Mutating a nanobody against a DUF6673 family protein

The target is a DUF6673 family protein from Eubacteriales, or possibly one domain of it: MAIIKINEVEFEYNALDAAAVEKTETAMDKVIAEASEIKADKSLKLSQAIRAICGTVFECFNALFGEGTDKKVFGESCDMGKALDAFGQLTNQIKTANAGIEVESIVQKYMPNRQQRRAGKK

The starting binder is a nanobody of 117 residues: QVQLVESGGGLVQSGDSLRLSCTASGRSISGFQLGWYRQAPGKRRELVADIDFLGMTDYADSVKGRFTISRDNTKDTVYLQMNSLKPEDTAVYYCNAFSLSRLRNYWGKGTQVTVSS

In silico complex, binder last:
Amino acid sequence: MAIIKINEVEFEYNALDAAAVEKTETAMDKVIAEASEIKADKSLKLSQAIRAICGTVFECFNALFGEGTDKKVFGESCDMGKALDAFGQLTNQIKTANAGIEVESIVQKYMPNRQQRRAGKK
Amino acid sequence: QVQLVESGGGLVQSGDSLRLSCTASGRSISGFQLGWYRQAPGKRRELVADIDFLGMTDYADSVKGRFTISRDNTKDTVYLQMNSLKPEDTAVYYCNAFSLSRLRNYWGKGTQVTVSS
């Protein structure tokens, strides 16, 4: 269980909970796809691109931590620099929480090398 | 699966430049956060530079103004341009890729950089 802190707002993230991880994977896929589309759309005015990027980030926070999270983190601001900075804080802290997750190491915690210990259970 | 291969390390003199490359195979890096870490003997591995999927960069204070990270998603490659090298930059340099889609970290085997005075 990790505490993710974005500016002054704290959230819990369980890197070992399949539902929490899947929700995060889904939210990240959506941000990547939408941000890439916005970058590629040369027909957008700058203000439209800013609102679209911010909207993508806002939806990510709401999907991960609940409706209204974007208001808690960003208030009424639609500032692409602040939105991308908050997203970077989020992804860095998720990266850190997940850096210690190696499936082989976790599995080995529950299934030690029993062959080096006599199999005394019958 | 993702495999990372670093290249471009070597022995150089103080003040020289080097360009490290790290090429990924197995998957496109377009949705990855990419970075360079380094580890000198007897020290912990430390972040040198990273670059997110939108191209935003961050640097360790010790390398700001001298090193530049960049990415080329069409070649699945991340670069580290190292200018004005100092003996204290001597280390093994590791490529890191963090997949936002899979929430998994991948590491290269590292490339040695040695800066003689």

The site is mostly helical. The target offers nonpolar side chains, including Met28, Val31, Ile32, Leu84, Phe87 and Ile94, alongside polar ones such as Asp29, Asn92, Lys95 and Asn98. Numbering is sequential along each chain and follows no antibody scheme.

All structures and changes in binding here are predictions, not measurements. Each design mutates the best binder so far, called the working design.

1. Is binding better after Q33S, F53M and L103Q, or not? The binder's Gln33 (CDR1) hydrogen-bonds to target Asn92, and Phe53 (CDR2) lies against target Val31, Ile32, Ala35 and Phe87. Leu103 (CDR3) meets target Thr24 and Glu25, and its backbone bonds to Asn98. Predicted binding is far worse. No reliable complex emerges, possibly because too much packing surface is lost, and the starting binder remains the working design.

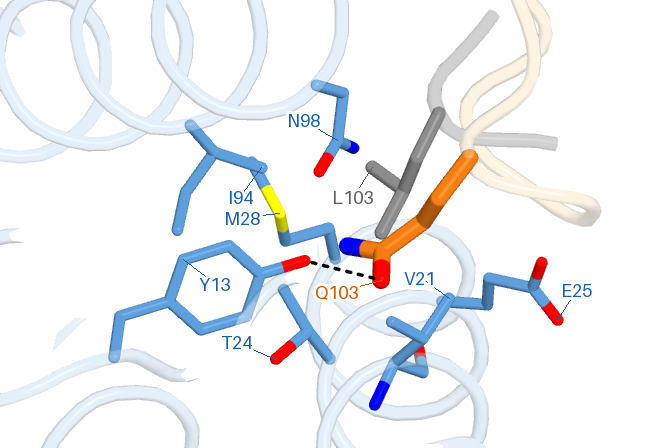
L103Q near target Thr24, Glu25 and Asn98, with the old side chain gray, the new one orange and target residues blue. The close-ups each come from a single predicted structure, whose polar contacts are dashed; only those that persist from model to model count as bonds in the text.

2. What effect do N96Q and F98Y have on affinity? In CDR3, Asn96 hydrogen-bonds to target Lys95, and Phe98 rests on target Ile94 and Lys95. Predicted affinity decreases. Gln96 only grazes the lysine, Tyr98 loses Ile94, and the binder's Tyr37 and Ser101 lose their hydrogen bonds. Two longer side chains may fit poorly around Lys95.

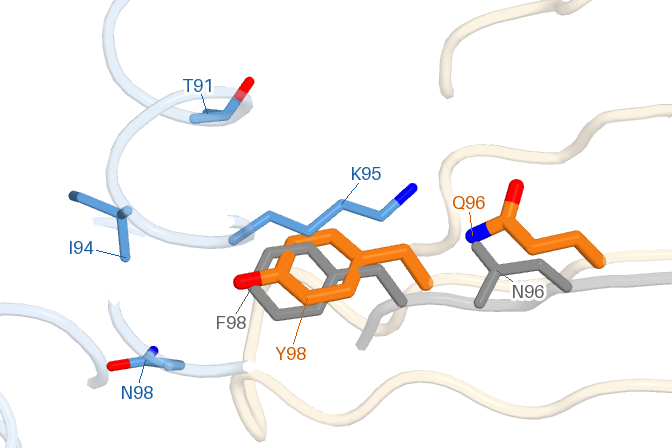
F98Y and N96Q beside target Ile94, Lys95 and Asn98.

3. What happens to binding with Q33L and D58N? The binder's Gln33 bonds to target Asn92, while Asp58 in CDR2 has no lasting contact. Predicted binding goes up, and both mutations join the working design. Leu33 lies against target Asn92 and Lys95, and Asn58 brushes Asn92. The binder's Leu54, Met56 and Phe98 gain contacts, while Phe53 and Leu100 give some up. Leucine may suit the nonpolar stem of the lysine, though removing the charge at 58 could also help.

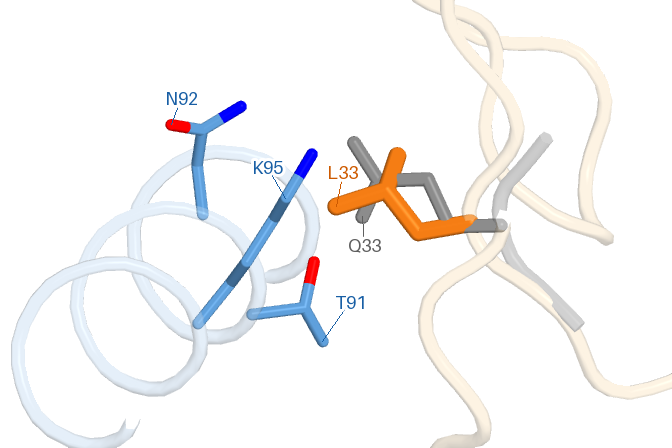
Q33L beside target Thr91, Asn92 and Lys95.

4. Suppose F53G and F98I are introduced: what happens to binding? The binder's Phe53 covers target Val31, Ile32 and Phe87, and Phe98 covers target Ile94, Lys95 and Asn98. Binding is expected to weaken greatly. The binder cannot be placed with confidence, plausibly because glycine has no side chain and isoleucine cannot match a broad ring.

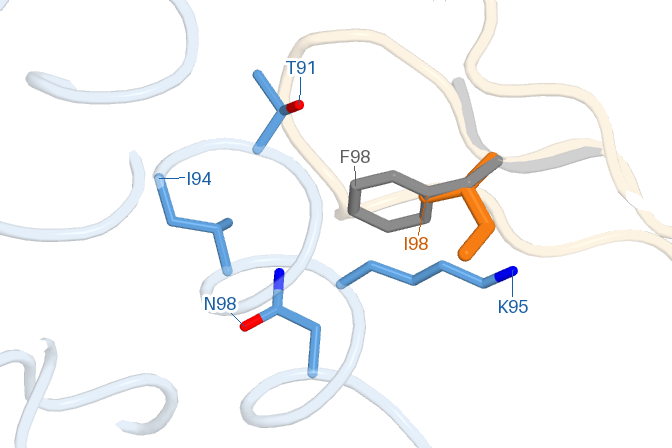
F98I, laid onto the earlier design's pose, near target Ile94, Lys95 and Asn98.

5. Do F53M, S101H and L103Y damage the interface? The binder's Phe53 sits on the target's nonpolar patch, Ser101 in CDR3 hydrogen-bonds to target Asp29, and Leu103 meets target Thr24, Glu25 and Asn98. Yes, predicted binding suffers badly. With no dependable structure the cause is open, although two new rings could crowd CDR3.

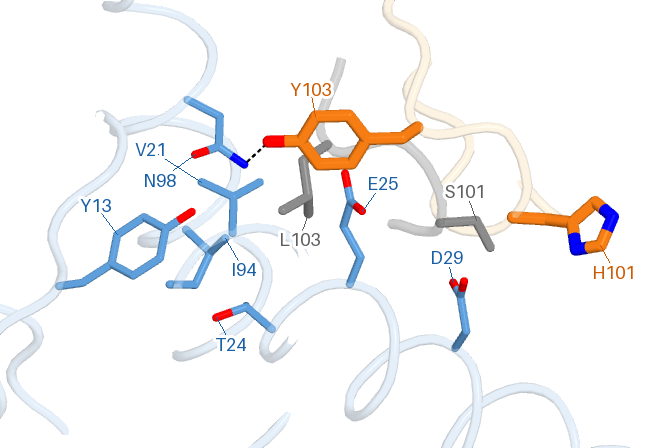
L103Y and S101H near target Thr24, Glu25 and Asp29.

6. With L33E and F53Y, is the complex more or less stable? The binder's Leu33 touches target Asn92 and Lys95, and Phe53 touches target Val31, Ile32 and Phe87. The modelled complex is much less stable. Glu33 hydrogen-bonds to target Thr91, but Tyr53 loses Val31, and the binder's Leu54 and Met56 lose packing too. Shielding a charge and a hydroxyl from water may cost more than the new bond repays.

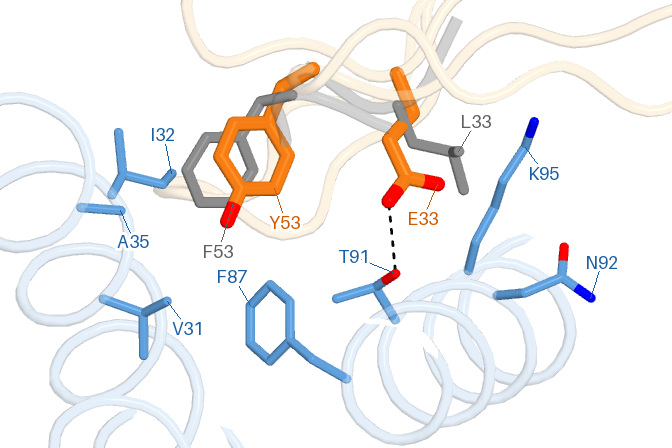
F53Y and L33E among target Val31, Ile32, Phe87 and Thr91.

7. Is binding better after G31L, S101G and L103I, or not? Gly31 in CDR1 skims target Ile32, Ser101 bonds to target Asp29, and Leu103 contacts target Thr24, Glu25 and Asn98. It is predicted to be much worse. No trustworthy arrangement appears. Bulk at 31 may be the trouble, or glycine's flexibility and isoleucine's branching may reshape CDR3.

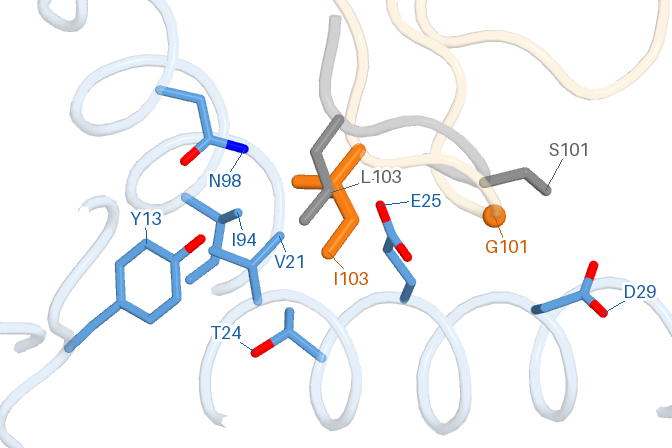
L103I and S101G near target Glu25, Asp29 and Asn98.

8. How do N58E and F98Y affect affinity? The binder's Asn58 just reaches target Asn92, and Phe98 lies on target Ile94, Lys95 and Asn98. Computed affinity decreases sharply. Glu58 finds no regular partner, and Tyr98 hydrogen-bonds to target Asn98 but again leaves Ile94. The hydroxyl may draw the ring away from useful nonpolar contact.

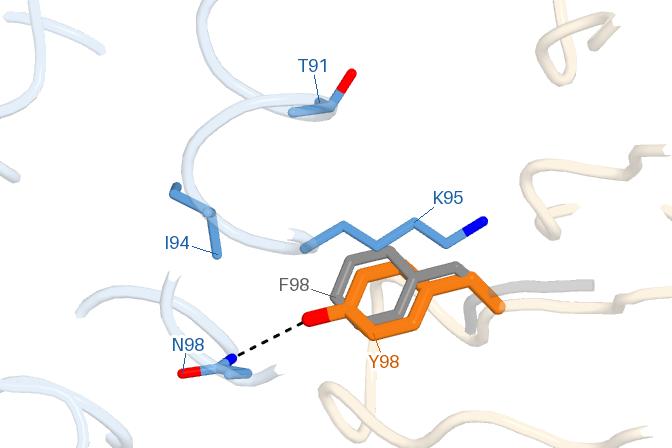
F98Y beside target Thr91, Ile94, Lys95 and Asn98.

9. What happens to binding in the design with D50Y and S101T? Asp50 in CDR2 hydrogen-bonds to target Asn92, and Ser101 to target Asp29. Predicted binding goes down. Both new residues touch the same partners without hydrogen-bonding, and the binder's Asn96 loses its bond to target Lys95. Simple contact seems a poor substitute at these polar spots.

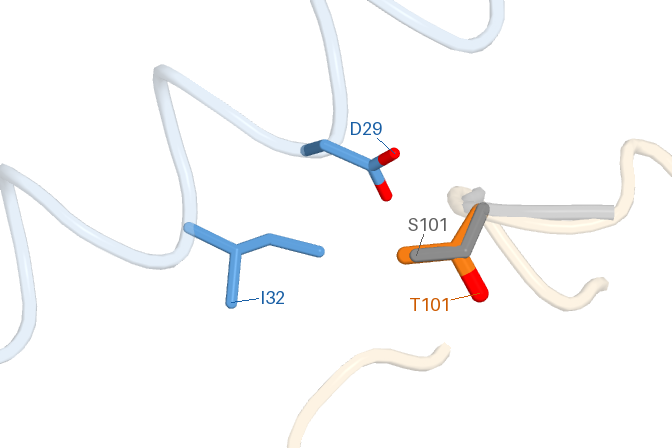
S101T beside target Asp29 and Ile32.

10. Suppose the binder takes D50T, N96E and L103H: how does it fare? Its Asp50 bonds to target Asn92, Asn96 bonds to target Lys95, and Leu103 meets target Thr24, Glu25 and Asn98. Binding is predicted to weaken severely. The complex is too uncertain to read, so contacts cannot explain the loss or show whether Glu96 pairs with the lysine.

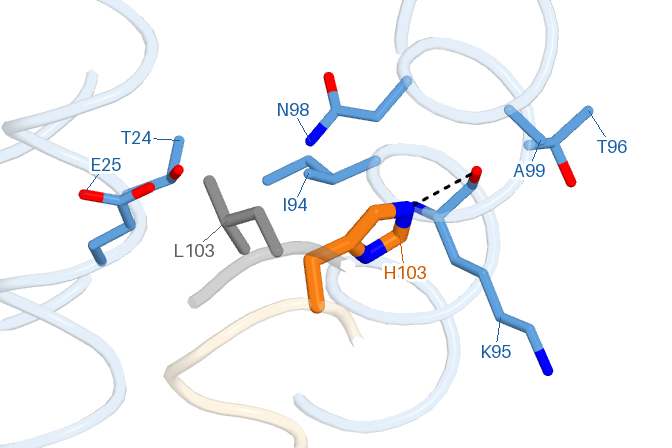
L103H near target Thr24, Glu25 and Asn98.

11. Do L103R and N105D harm the interface? In CDR3, Leu103 rests on target Thr24 and Glu25 and bonds to Asn98, while Asn105 leans on target Lys95. Yes, modelled binding suffers heavily. The new charges look complementary to Glu25 and Lys95, yet no convincing complex forms. Exposed charge pairs may be too weak to replace leucine's fit.

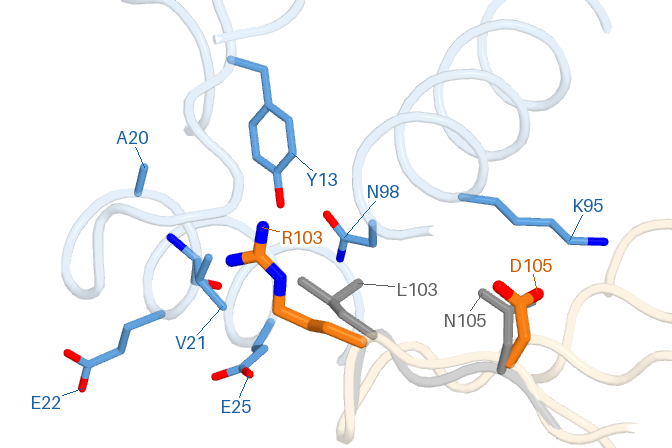
L103R and N105D, laid onto the earlier design's pose, near target Glu22, Glu25 and Lys95.

12. If F53I and F98L go in, is the complex more or less stable? The binder's Phe53 contacts target Val31, Ile32 and Phe87, and Phe98 contacts target Ile94, Lys95 and Asn98. It is predicted to be far less stable, with no clear placement of the binder. Both replacements are hydrophobic, which suggests that ring size or shape matters at one or both positions.

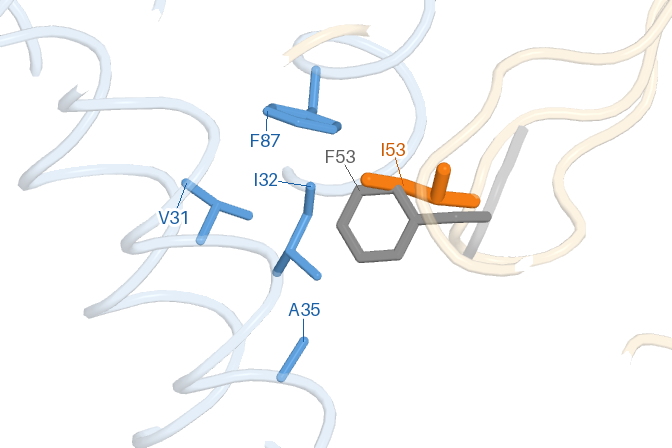
F53I, laid onto the earlier design's pose, beside target Val31, Ile32, Ala35 and Phe87.

13. Is binding better after L33A, D50P and L100P, or not? The binder's Leu33 touches target Asn92 and Lys95, Asp50 bonds to Asn92, and Leu100 in CDR3 sits against target Met28 and Thr91. Computed binding is far worse. The new contacts cannot be assigned, but alanine offers less surface, and the prolines may distort the backbone.

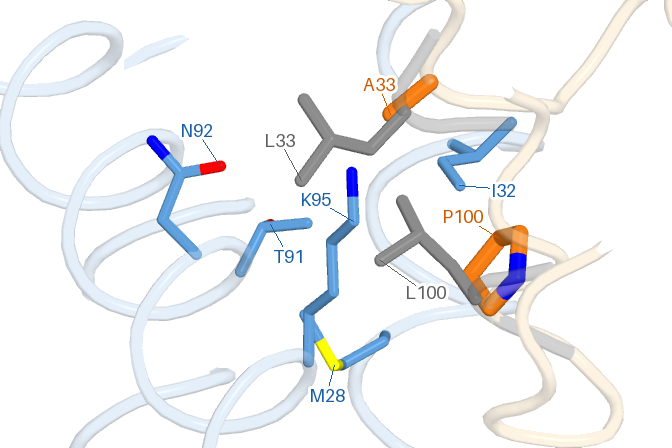
L100P and L33A near target Met28, Thr91, Asn92 and Lys95.

14. What effect do D52N, M56H and N105F have on affinity? In CDR2, Asp52 grazes target Gly88 and Met56 lies on target Leu84 and Asp85, while Asn105 in CDR3 touches target Lys95. Predicted affinity increases, and all three enter the working design. Asn52 lightly meets target Phe87, Gly88 and Thr91. His56 hydrogen-bonds to target Asp85 and covers Gly88, and Phe105 spans target Lys95, Asn98 and Ala99. The binder's Asp50 gains a salt bridge to Lys95, although its Asn96 and Ser101 lose hydrogen bonds. Broader packing and the charge pair probably outweigh those losses, but no single mutation can take the credit.

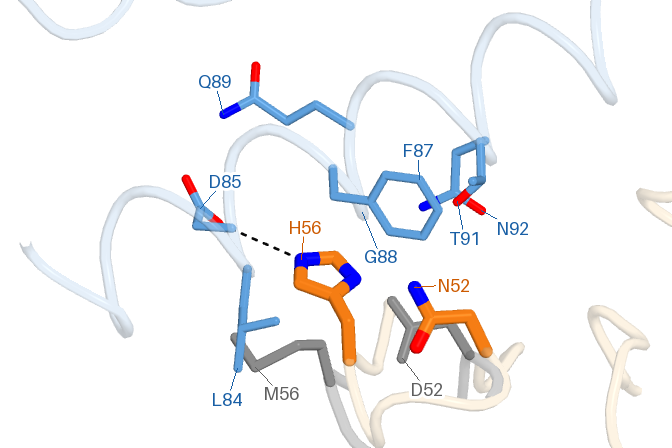
M56H and D52N near target Asp85, Phe87, Gly88 and Thr91.

15. What happens to binding with G31S, D50S and F105I? The binder's Gly31 brushes target Ile32, Asp50 pairs with target Lys95, and Phe105 covers target Lys95, Asn98 and Ala99. Predicted binding drops steeply, and the binder's position is unresolved. Serine cannot keep the salt bridge, and losing the ring may add to the cost.

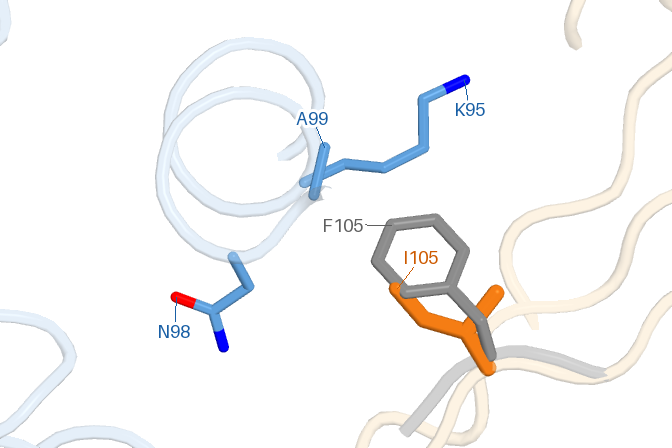
F105I, laid onto the earlier design's pose, beside target Lys95, Asn98 and Ala99.

16. Suppose L33S and F98Y are introduced: what becomes of binding? The binder's Leu33 and Phe98 both rest on target Lys95, and Phe98 also meets target Ile94 and Asn98. Binding is expected to weaken greatly. Ser33 hardly reaches the lysine, and the binder's Tyr37 loses its bond to it. Tyr98 bonds to Asn98 but once more gives up Ile94, so thinner nonpolar packing is a likely cause.

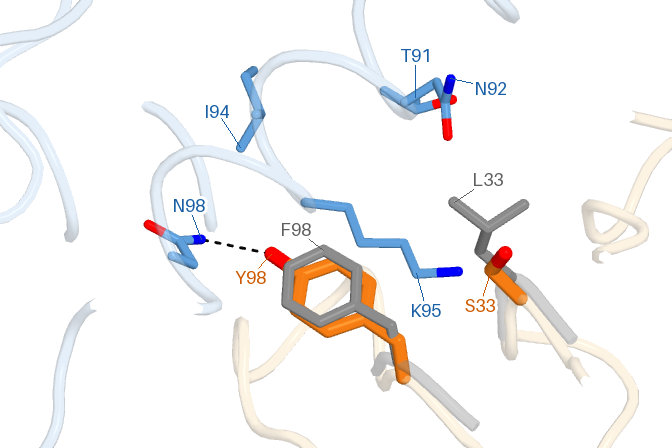
F98Y and L33S near target Ile94, Lys95 and Asn98.

17. Do L33E, H56M and F105D damage the interface? The binder's Leu33 touches target Lys95, His56 engages target Asp85 and Gly88, and Phe105 spans target Lys95, Asn98 and Ala99. Yes, predicted binding suffers badly. Glu33 holds no contact, Met56 returns to target Leu84, and Asp105 only skims Lys95, which loses its salt bridge to the binder's Asp50. The added acids may repel that aspartate while removing packing around the lysine.

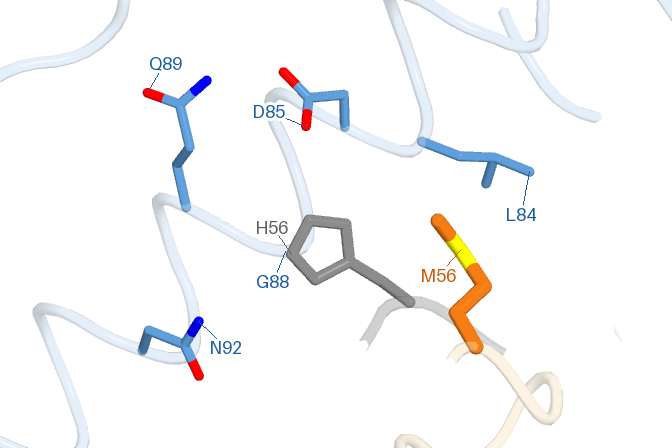
H56M beside target Leu84, Asp85 and Gly88.

18. With I29V and T57L, is the complex more or less stable? Neither Ile29 in CDR1 nor Thr57 in CDR2 keeps contact with the target. The modelled complex is more stable, and both mutations are kept. The new residues also make no lasting contact. The binder's Asp50 and Ser101 regain hydrogen bonds to target Asn92 and Asp29, respectively, while His56 loses its bond to target Asp85. The loops may settle differently, but direct contacts do not explain the gain.

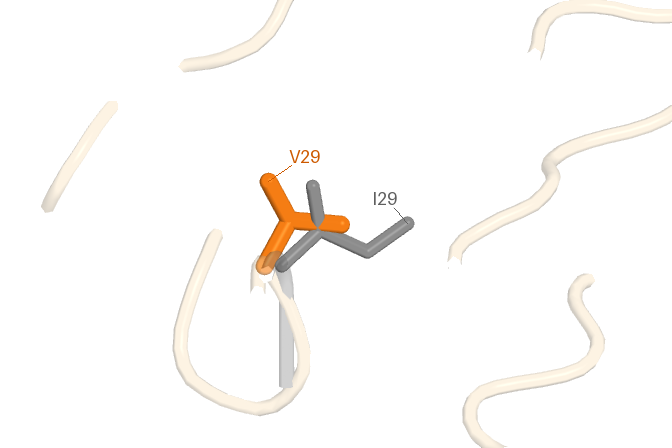
I29V in the binder, with no target residue close enough to be drawn.

Design 18 is the best overall and is predicted to bind far better than the start, with a confidently modelled interface. It carries I29V, Q33L, D52N, M56H, T57L, D58N and N105F: QVQLVESGGGLVQSGDSLRLSCTASGRSVSGFLLGWYRQAPGKRRELVADINFLGHLNYADSVKGRFTISRDNTKDTVYLQMNSLKPEDTAVYYCNAFSLSRLRFYWGKGTQVTVSS

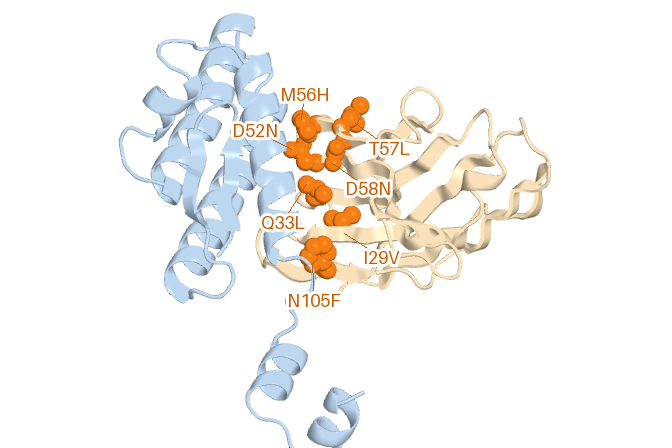
The whole final complex, with the target pale blue, the binder pale orange and side chains that differ from the start as orange spheres.

The predictions favor a binder that surrounds target Lys95 with nonpolar side chains, here Leu33, Phe98 and Phe105, while Asp50 and framework Tyr37 meet its charged tip. They favor phenylalanine at 53 on target Val31, Ile32 and Phe87, supported by Leu54 on target Leu84 and Phe87. In CDR3, they favor Leu100 against target Met28 and Thr91, and Leu103 against target Val21, Thr24 and Glu25. Polar binder residues complete the fit, with Ser101 at target Asp29, Asn52 at target Thr91, His56 at target Asp85, and Asp50 and Asn58 at target Asn92.

The predictions disfavor replacing the binder's Phe53 or Phe98, even with tyrosine or another hydrophobic residue, and replacing Asp50, Ser101 or Leu103. They also disfavor small or acidic side chains at 33, aspartate or isoleucine at 105, and prolines at 50 and 100. Every design changes several residues, so these preferences are inferred from combinations. Across them, a new hydrogen bond or a promising charge rarely makes up for lost nonpolar packing.